Tuning a minibinder against Ribonuclease 3

An isoleucine on an exposed strand marks this site on Ribonuclease 3 from Alphaproteobacteria, offering a binder both a hydrophobic side chain and a backbone to pair with. All structures here are computer models, and every effect on binding is predicted from them rather than measured.

Target sequence: MAALLGYTFRNRDLLKSALTHGSGSKGNTTTTYERLEFLGDRVLGLVIAEELYVRNPRKAEGALAQNFSLLVRAEACAEAARDLGISEHIRVGLKEKAQGMTNQTVILGDVMESILGAIYLDGGLEPARSLIMRLWEERLSSGTLLVKDAKSFLQEWALALGKAIPDYRIVSREGPDHSPSFTIAVTVEGFAEAIASAPSKRHGEQLAAEAFLRREKIRK

Starting minibinder, 89 residues: MKRKLDIDLEEFLLDEDEEFEEVELEVGKDENGEPKFTVEAIQDEYGLVQADFYNKKGEPVLAIFATRKAILRFLRNHAKDYGLENVLQ

Predicted starting complex, target first:
């Protein structure tokens, strides 16, 4: 766990609580992640808001607020949690585990925030910031406002034209293991490739699809 | 506003501080000084660049959506795979 997070807890009970869903505690109380999530939401918000402010000195508050909302909402947190690889470490009840709860966007997002809250309480802001920056850097740099499912749109469009589904491949992977940059290509039969770079394969595929759609002027 | 620029592509991509809306560059000059490609670049509100490469016939060759730094790195490493090996020269 410490290698996964890049942080070694002094109080291991905080880590356990951050990973514990209410269904996994039987009687819940202060041993589950809800209170830590409440705190972690604000820790994430502070770090992300500060980065948006510093990186975008010419953008009006409305644009900053829109970017902030997309970067801290459940989907973004869940993606960060998936990139971190914590799903198998989440403690839930047996019924809930059999139902795949640990892969649900809401649960992954909640746990991502609860971990940040736990790190903040145990080690202060800087180790929490370090983890946030590792997981959010490419989203901050790439302008991850492309929340629409560009991959699904491109697939439906290609199929409507009688083409095979779009083909995605990794062109290159750069950077350290804790902060990778993937360059992804998408190909549709009869069309020039589109390329994008992102901190994860999944994000890179979405951005590559978006680049394709923009070039071809397919989506309004 | 779309503007035609008279600088080379590498110089354009290295200047990450200059904001723009939409620009066009002619790149990949042959031995006669004639450009082989046109690049249309649009910067979004977050500073990312959509760069679309077209051949002389106006057919798309490649689209890249990334920071200018990432575009430059990609072209330095992979441009030959797309027939674009001379666009940074």
């Amino acid at each position: 766990m410490a290698a996964l997070l890049g942080y070694t807890f002094r109080n291991r009970d905080l880590l356990k609580s951050a990973l514990t869903h209410g269904s996994g505690s039987k009687g819940n109380t202060t041993t589950t992640y809800e209170r830590l999530e409440f705190l972690g939401d604000r820790v994430l918000g502070l770090v992300i808001a500060e980065e948006l402010y510093v990186r975008n000195p010419r953008k009006a508050e409305g644009a900053l607020a829109q970017n902030f909302s997309l970067l801290v909402r459940a989907e973004a947190c869940a993606e960060a949690a998936r990139d971190l690889g914590i799903s198998e470490h989440i403690r839930v009840g047996l019924k809930e585990k059999a139902q795949g709860m640990t892969n649900q966007t809401v649960i992954l997002g909640d746990v991502m925030e609860s971990i940040l809250g736990a790190i903040y309480l145990d080690g202060g802001l800087e180790p929490a910031r370090s983890l946030i920056m590792r997981l959010w850097e490419e989203r901050l740099s790439s302008g991850t406002l492309l929340v629409k499912d560009a991959k699904s749109f491109l697939q439906e469009w290609a199929l409507a034209l009688g083409k095979a589904i779009p083909d995605y491949r990794i062109v290159s992977r750069e950077g350290p293991d804790h902060s990778p940059s993937f360059t992804i290509a998408v190909t549709v039969e009869g069309f020039a490739e589109a390329i994008a770079s992102a901190p994860s394969k999944r994000h890179g595929e979405q951005l590559a699809a978006e680049a394709f759609l923009r070039r071809e002027k397919i989506r309004k | 506003m779309k503007r035609k620029l008279d600088i080379d592509l590498e110089e354009f991509l290295l200047d990450e501080d200059e904001e723009f809306e939409e620009v066009e560059l002619e790149v990949g000059k042959d031995e006669n000084g004639e450009p082989k490609f046109t690049v249309e670049a649009i910067q979004d509100e977050y500073g990312l660049v959509q760069a679309d490469f077209y051949n002389k016939k106006g057919e798309p060759v490649l689209a890249i959506f990334a920071t200018r730094k990432a575009i430059l790195r990609f072209l330095r490493n992979h441009a030959k795979d797309y027939g674009l090996e001379n666009v940074l020269q």

That isoleucine is the target's Ile195, and the binder's fourth strand runs alongside it. The binder's second helix covers the neighbouring target strands, while its third strand meets a target helix bearing Ala211, Arg214 and Arg215. Each mutant is made from the best design so far, called the reference, and compared with it.

What does F74W do in the binder's second helix? Predicted binding is reduced. Phe74 rests against the target's Thr183 and Ile195, whereas the tryptophan mutant cannot be placed reliably on the target. The larger ring may not fit the space between helix and sheet. The starting design remains the reference.

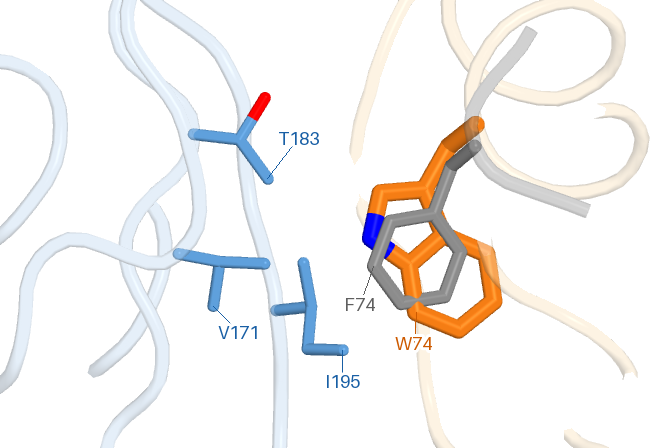
F74W, with the old side chain in gray, the new one in orange, and target residues Val171, Thr183 and Ile195 in blue. Dashes in these pictures mark polar contacts in a single prediction; only those that persist from model to model count as bonds in the text.

How does E19D, in a binder loop, fare? Predicted binding is essentially unchanged. Glu19 lies against the target's Arg58, while aspartate, with the same charge but a shorter reach, finds no lasting partner. That contact seems to contribute little, and the mutation is not kept.

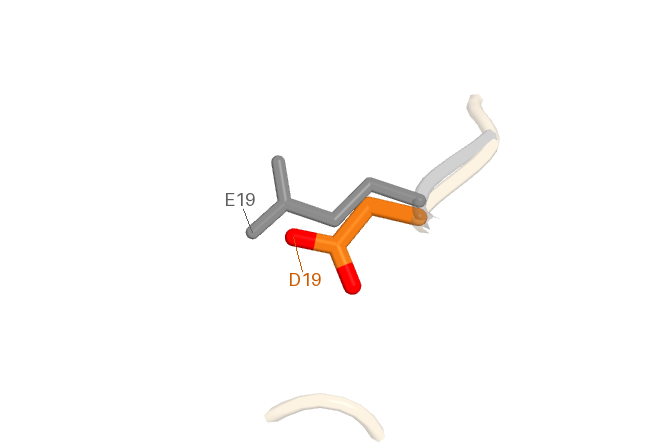
E19D, with the old binder superimposed on the new pose and no target residue near enough to draw.

What follows from V61S in the fourth strand? The mutant ranks worse. Val61 only grazes the target's Ala192 and Glu193, yet with serine the model finds no dependable binding mode. Such light contacts hardly explain the loss. Valine favors strand geometry more than serine does, so it may steady the binder's pairing edge, and it stays.

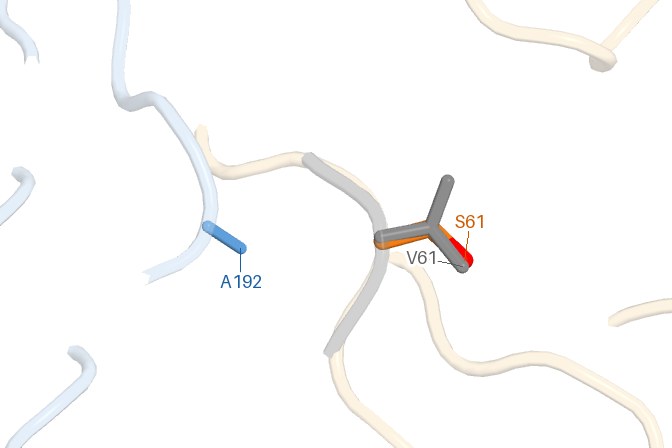
V61S beside the target's Ala192.

What is the effect of Q50E in the third strand? Predicted affinity is lower. Gln50 hydrogen-bonds to the backbone of the target's Ala211 and nestles against that residue and Arg214, but the mutant's placement is uncertain. Glutamate has nearly the same shape without the amide that can donate a hydrogen bond to a backbone carbonyl, a likely cause of the loss. Gln50 is retained.

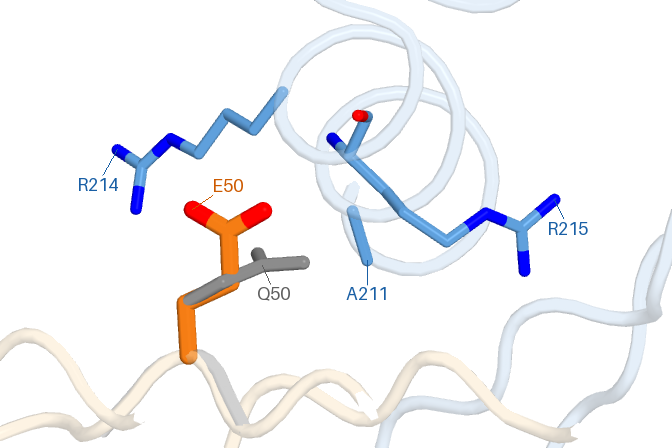
Q50E, overlaid on the earlier design's pose, with target residues Ala211, Arg214 and Arg215.

How does the fourth strand respond to L62I? This mutant comes out behind in the prediction. Leu62 touches the target's Glu193 and Ile195, and isoleucine leaves no trustworthy pose to compare. The two side chains are equal in size and similarly hydrophobic, which suggests that shape matters here. The reference keeps leucine.

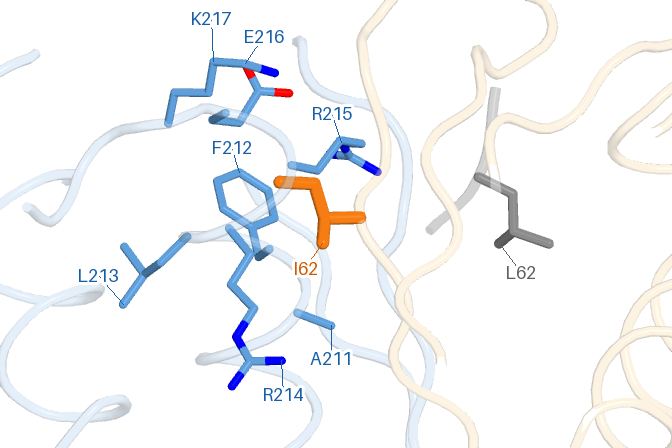
L62I, overlaid on the earlier design's pose, with the target stretch from Ala211 to Lys217.

What happens with A70E in the second helix? Predicted binding is greatly improved. Ala70 scarcely reaches the target's Ser197, while the longer glutamate settles against it. A polar side chain that spans this gap plausibly suits the serine's hydroxyl better than a methyl group does, although the change in contacts is modest for so large a gain. This mutant becomes the reference.

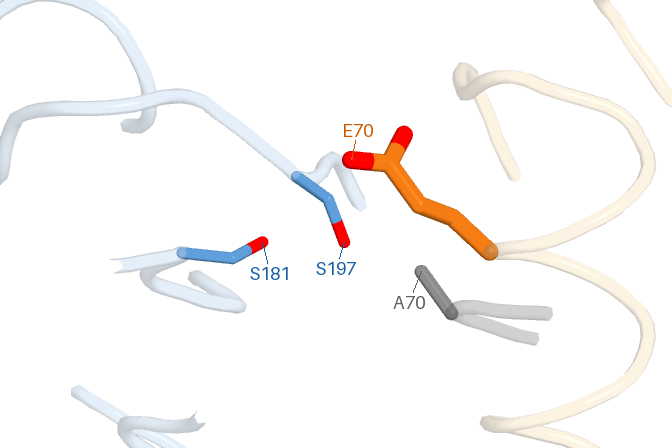
A70E with the target's Ser181 and Ser197.

And H78I, farther along the same helix? It is predicted to diminish binding. Both His78 and its replacement contact the target's Val171, but in the mutant the binder's Phe74 loses touch with the target's Thr183. The branched side chain may shift how the helix sits on the sheet, even though isoleucine seems a natural partner for valine. His78 stays.

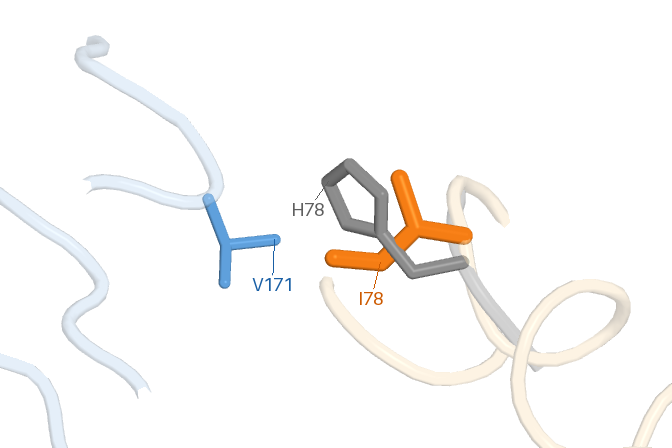
H78I near the target's Val171, with the old binder superimposed on the new pose.

Where does Y46E, in a binder loop, rank? It ranks better than the reference. Tyr46 makes a backbone hydrogen bond to the target's Lys59 and leans on its Asn67, Leu70 and Thr144, away from the paired strands. Glu46 holds no consistent contact, so no new interaction explains the gain. Perhaps releasing this outlying patch lets the main interface seat more easily. Y46E is carried forward with A70E.

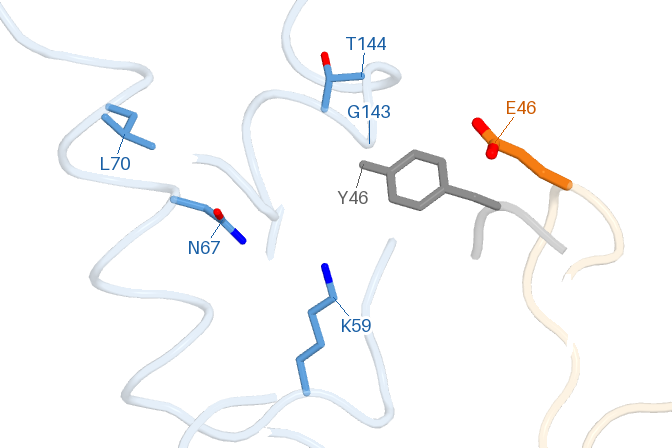
Y46E with target residues Lys59, Asn67, Leu70, Gly143 and Thr144.

What does L62D do in the fourth strand? Predicted affinity is much lower. Leucine's packing against the target's Glu193 and Ile195 gives way to a complex that cannot be modelled with confidence. Aspartate would remove hydrophobic surface and put a negative charge beside Glu193, which may be why it is so poorly tolerated. The mutation is dropped.

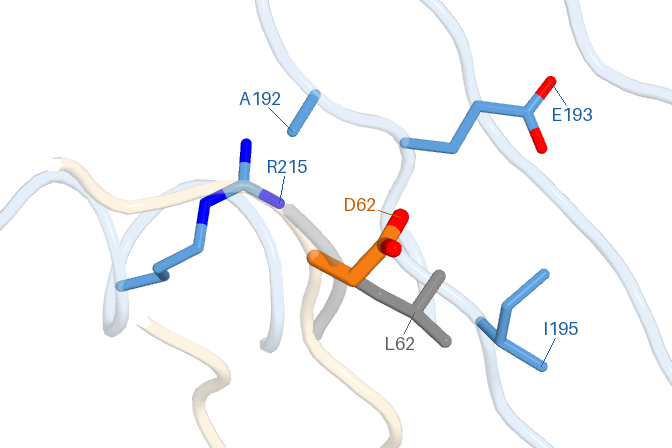
L62D, overlaid on the earlier design's pose, with target residues Ala192, Glu193, Ile195 and Arg215.

How does Q50I in the third strand compare? It falls far behind in the prediction. No convincing pose replaces the one in which Gln50 meets the target's Ala211 and Arg214. Like glutamate, isoleucine has no side-chain donor for the backbone of Ala211, so both results point to the value of the glutamine amide. The reference stands.

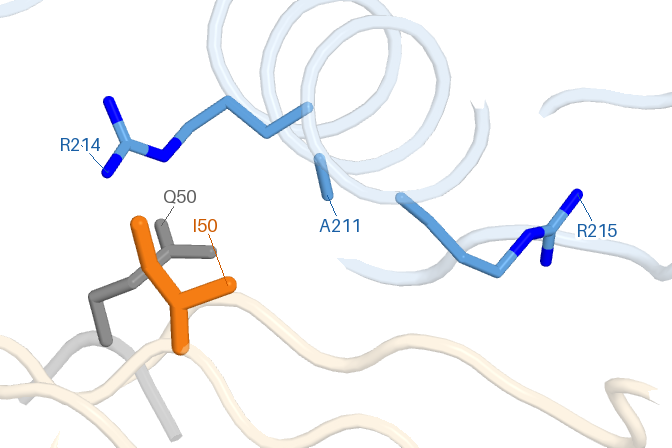
Q50I with the target's Ala211, Arg214 and Arg215.

What comes of F65L in the fourth strand? It is predicted to boost binding substantially. Phe65 pairs through its backbone with the target's Ile195 and Ser197 and touches Leu207 and Arg214. Leu65 gives up the Ser197 bond, keeps the rest, and adds packing against the target's Glu210 and Ala211. The binder's Asp44 also gains a salt bridge to Arg214. The smaller, more flexible side chain probably fits the target helix more snugly, and F65L joins the reference.

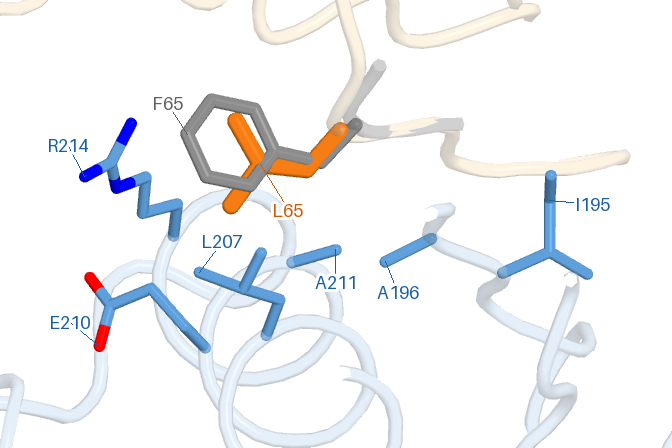
F65L among target residues Ile195, Ala196, Leu207, Glu210, Ala211 and Arg214.

What about D44Y in the second strand? Predicted binding is reduced. Tyrosine trades the Asp44 salt bridge with the target's Arg214 for a hydrogen bond and packing with the same residue. Elsewhere, the binder's Glu70 gains a hydrogen bond to the target's Ser181, but the binder's Leu65 loses contact with Arg214. The charge pair and the leucine packing appear to be worth more than their replacements, so Asp44 stays.

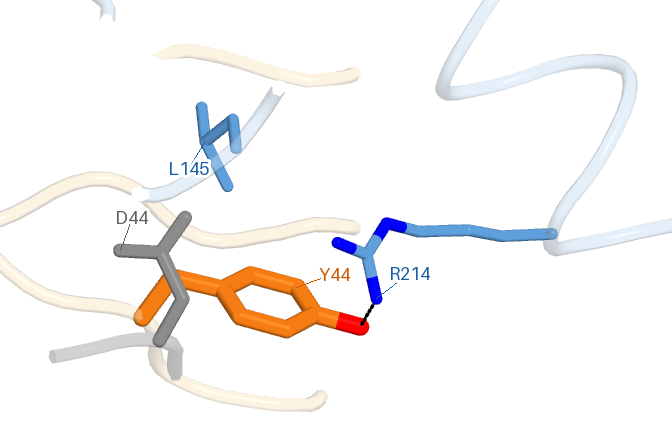
D44Y with the target's Leu145 and Arg214, the old binder superimposed on the new pose.

How does E22F in the first strand turn out? The mutant ranks about level with the reference. Neither glutamate nor phenylalanine engages the target in a sustained way, which probably explains why so different a side chain matters so little. A hydrogen bond appears between the binder's Tyr82 and the target's Arg169, without evident benefit. The mutation is not adopted.

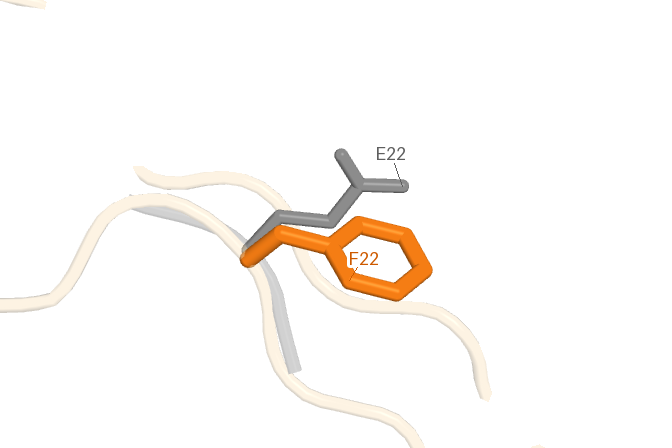
E22F, with the old binder superimposed on the new pose and no target residue within drawing range.

Where does A66Y in the fourth strand leave the design? It ranks far worse. Ala66 just brushes the target's Ser197, and with tyrosine no credible arrangement of the complex emerges. This position lies right beside the strand pairing, where a large ring would probably crowd the target or the binder's own second helix. Alanine remains in the reference.

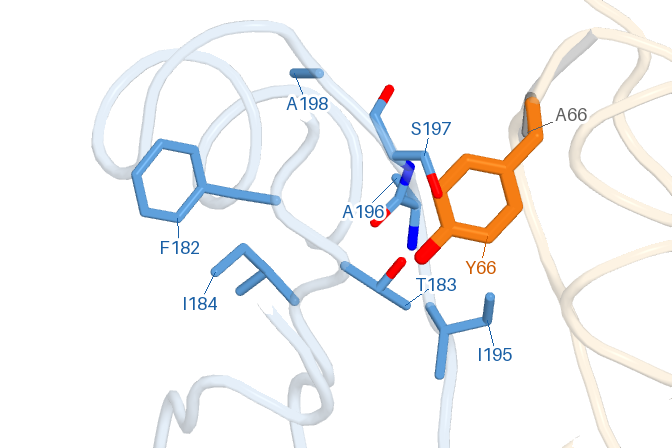
A66Y, overlaid on the earlier design's pose, with target residues Phe182 to Ile184 and Ile195 to Ala198.

What does L62W bring to the fourth strand? Predicted affinity is lower. In the current reference Leu62 lies against the target's Glu193, whereas tryptophan contacts Ile195 instead. The binder's second helix changes partners too: Phe74 picks up the target's Val171, His78 loses it, and Tyr82 reaches Ile195. The bulky ring seems to disturb its neighbours, consistent with a position suited to leucine's size, shape and lack of charge. Leu62 is kept.

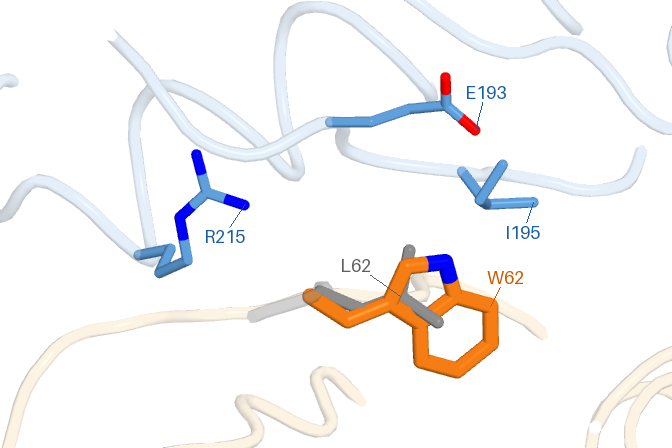
L62W with the target's Glu193, Ile195 and Arg215.

The best design overall carries Y46E, F65L and A70E. It ranks far better than the starting minibinder, and its interface is modelled with confidence.

Final minibinder: MKRKLDIDLEEFLLDEDEEFEEVELEVGKDENGEPKFTVEAIQDEEGLVQADFYNKKGEPVLAILATRKEILRFLRNHAKDYGLENVLQ

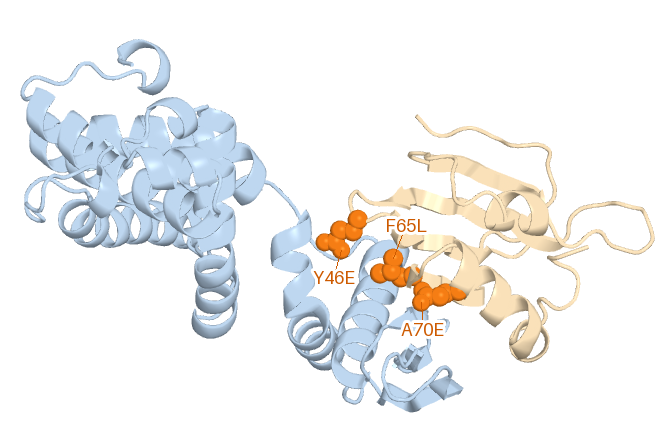
The whole final complex, with the target in pale blue, the binder in pale orange, and the side chains changed by Y46E, F65L and A70E as orange spheres.

For this target, the predictions favor a binder strand that pairs with the target's Glu193 and Ile195 through the backbones of binder positions 63 and 65. Along that strand they prefer valine at 61, leucine at 62 and 65, and a small residue at 66. Facing the target helix, they favor a glutamine at binder position 50 to hydrogen-bond with the target's Ala211 and an aspartate at 44 to pair with its Arg214. Over the target sheet, the preferred binder residues are Glu70 beside the target's Ser197, Phe74 on its Thr183 and Ile195, and His78 on its Val171. In the outlying binder loop, glutamate is favored over tyrosine at 46.

The predictions argue against larger aromatic side chains at binder positions 44, 62, 66 and 74, serine at 61, and isoleucine at 62 or 78. Replacing the amide at 50 is disfavored in both forms tried, and the steepest predicted losses come from isoleucine there, aspartate at 62 and tyrosine at 66.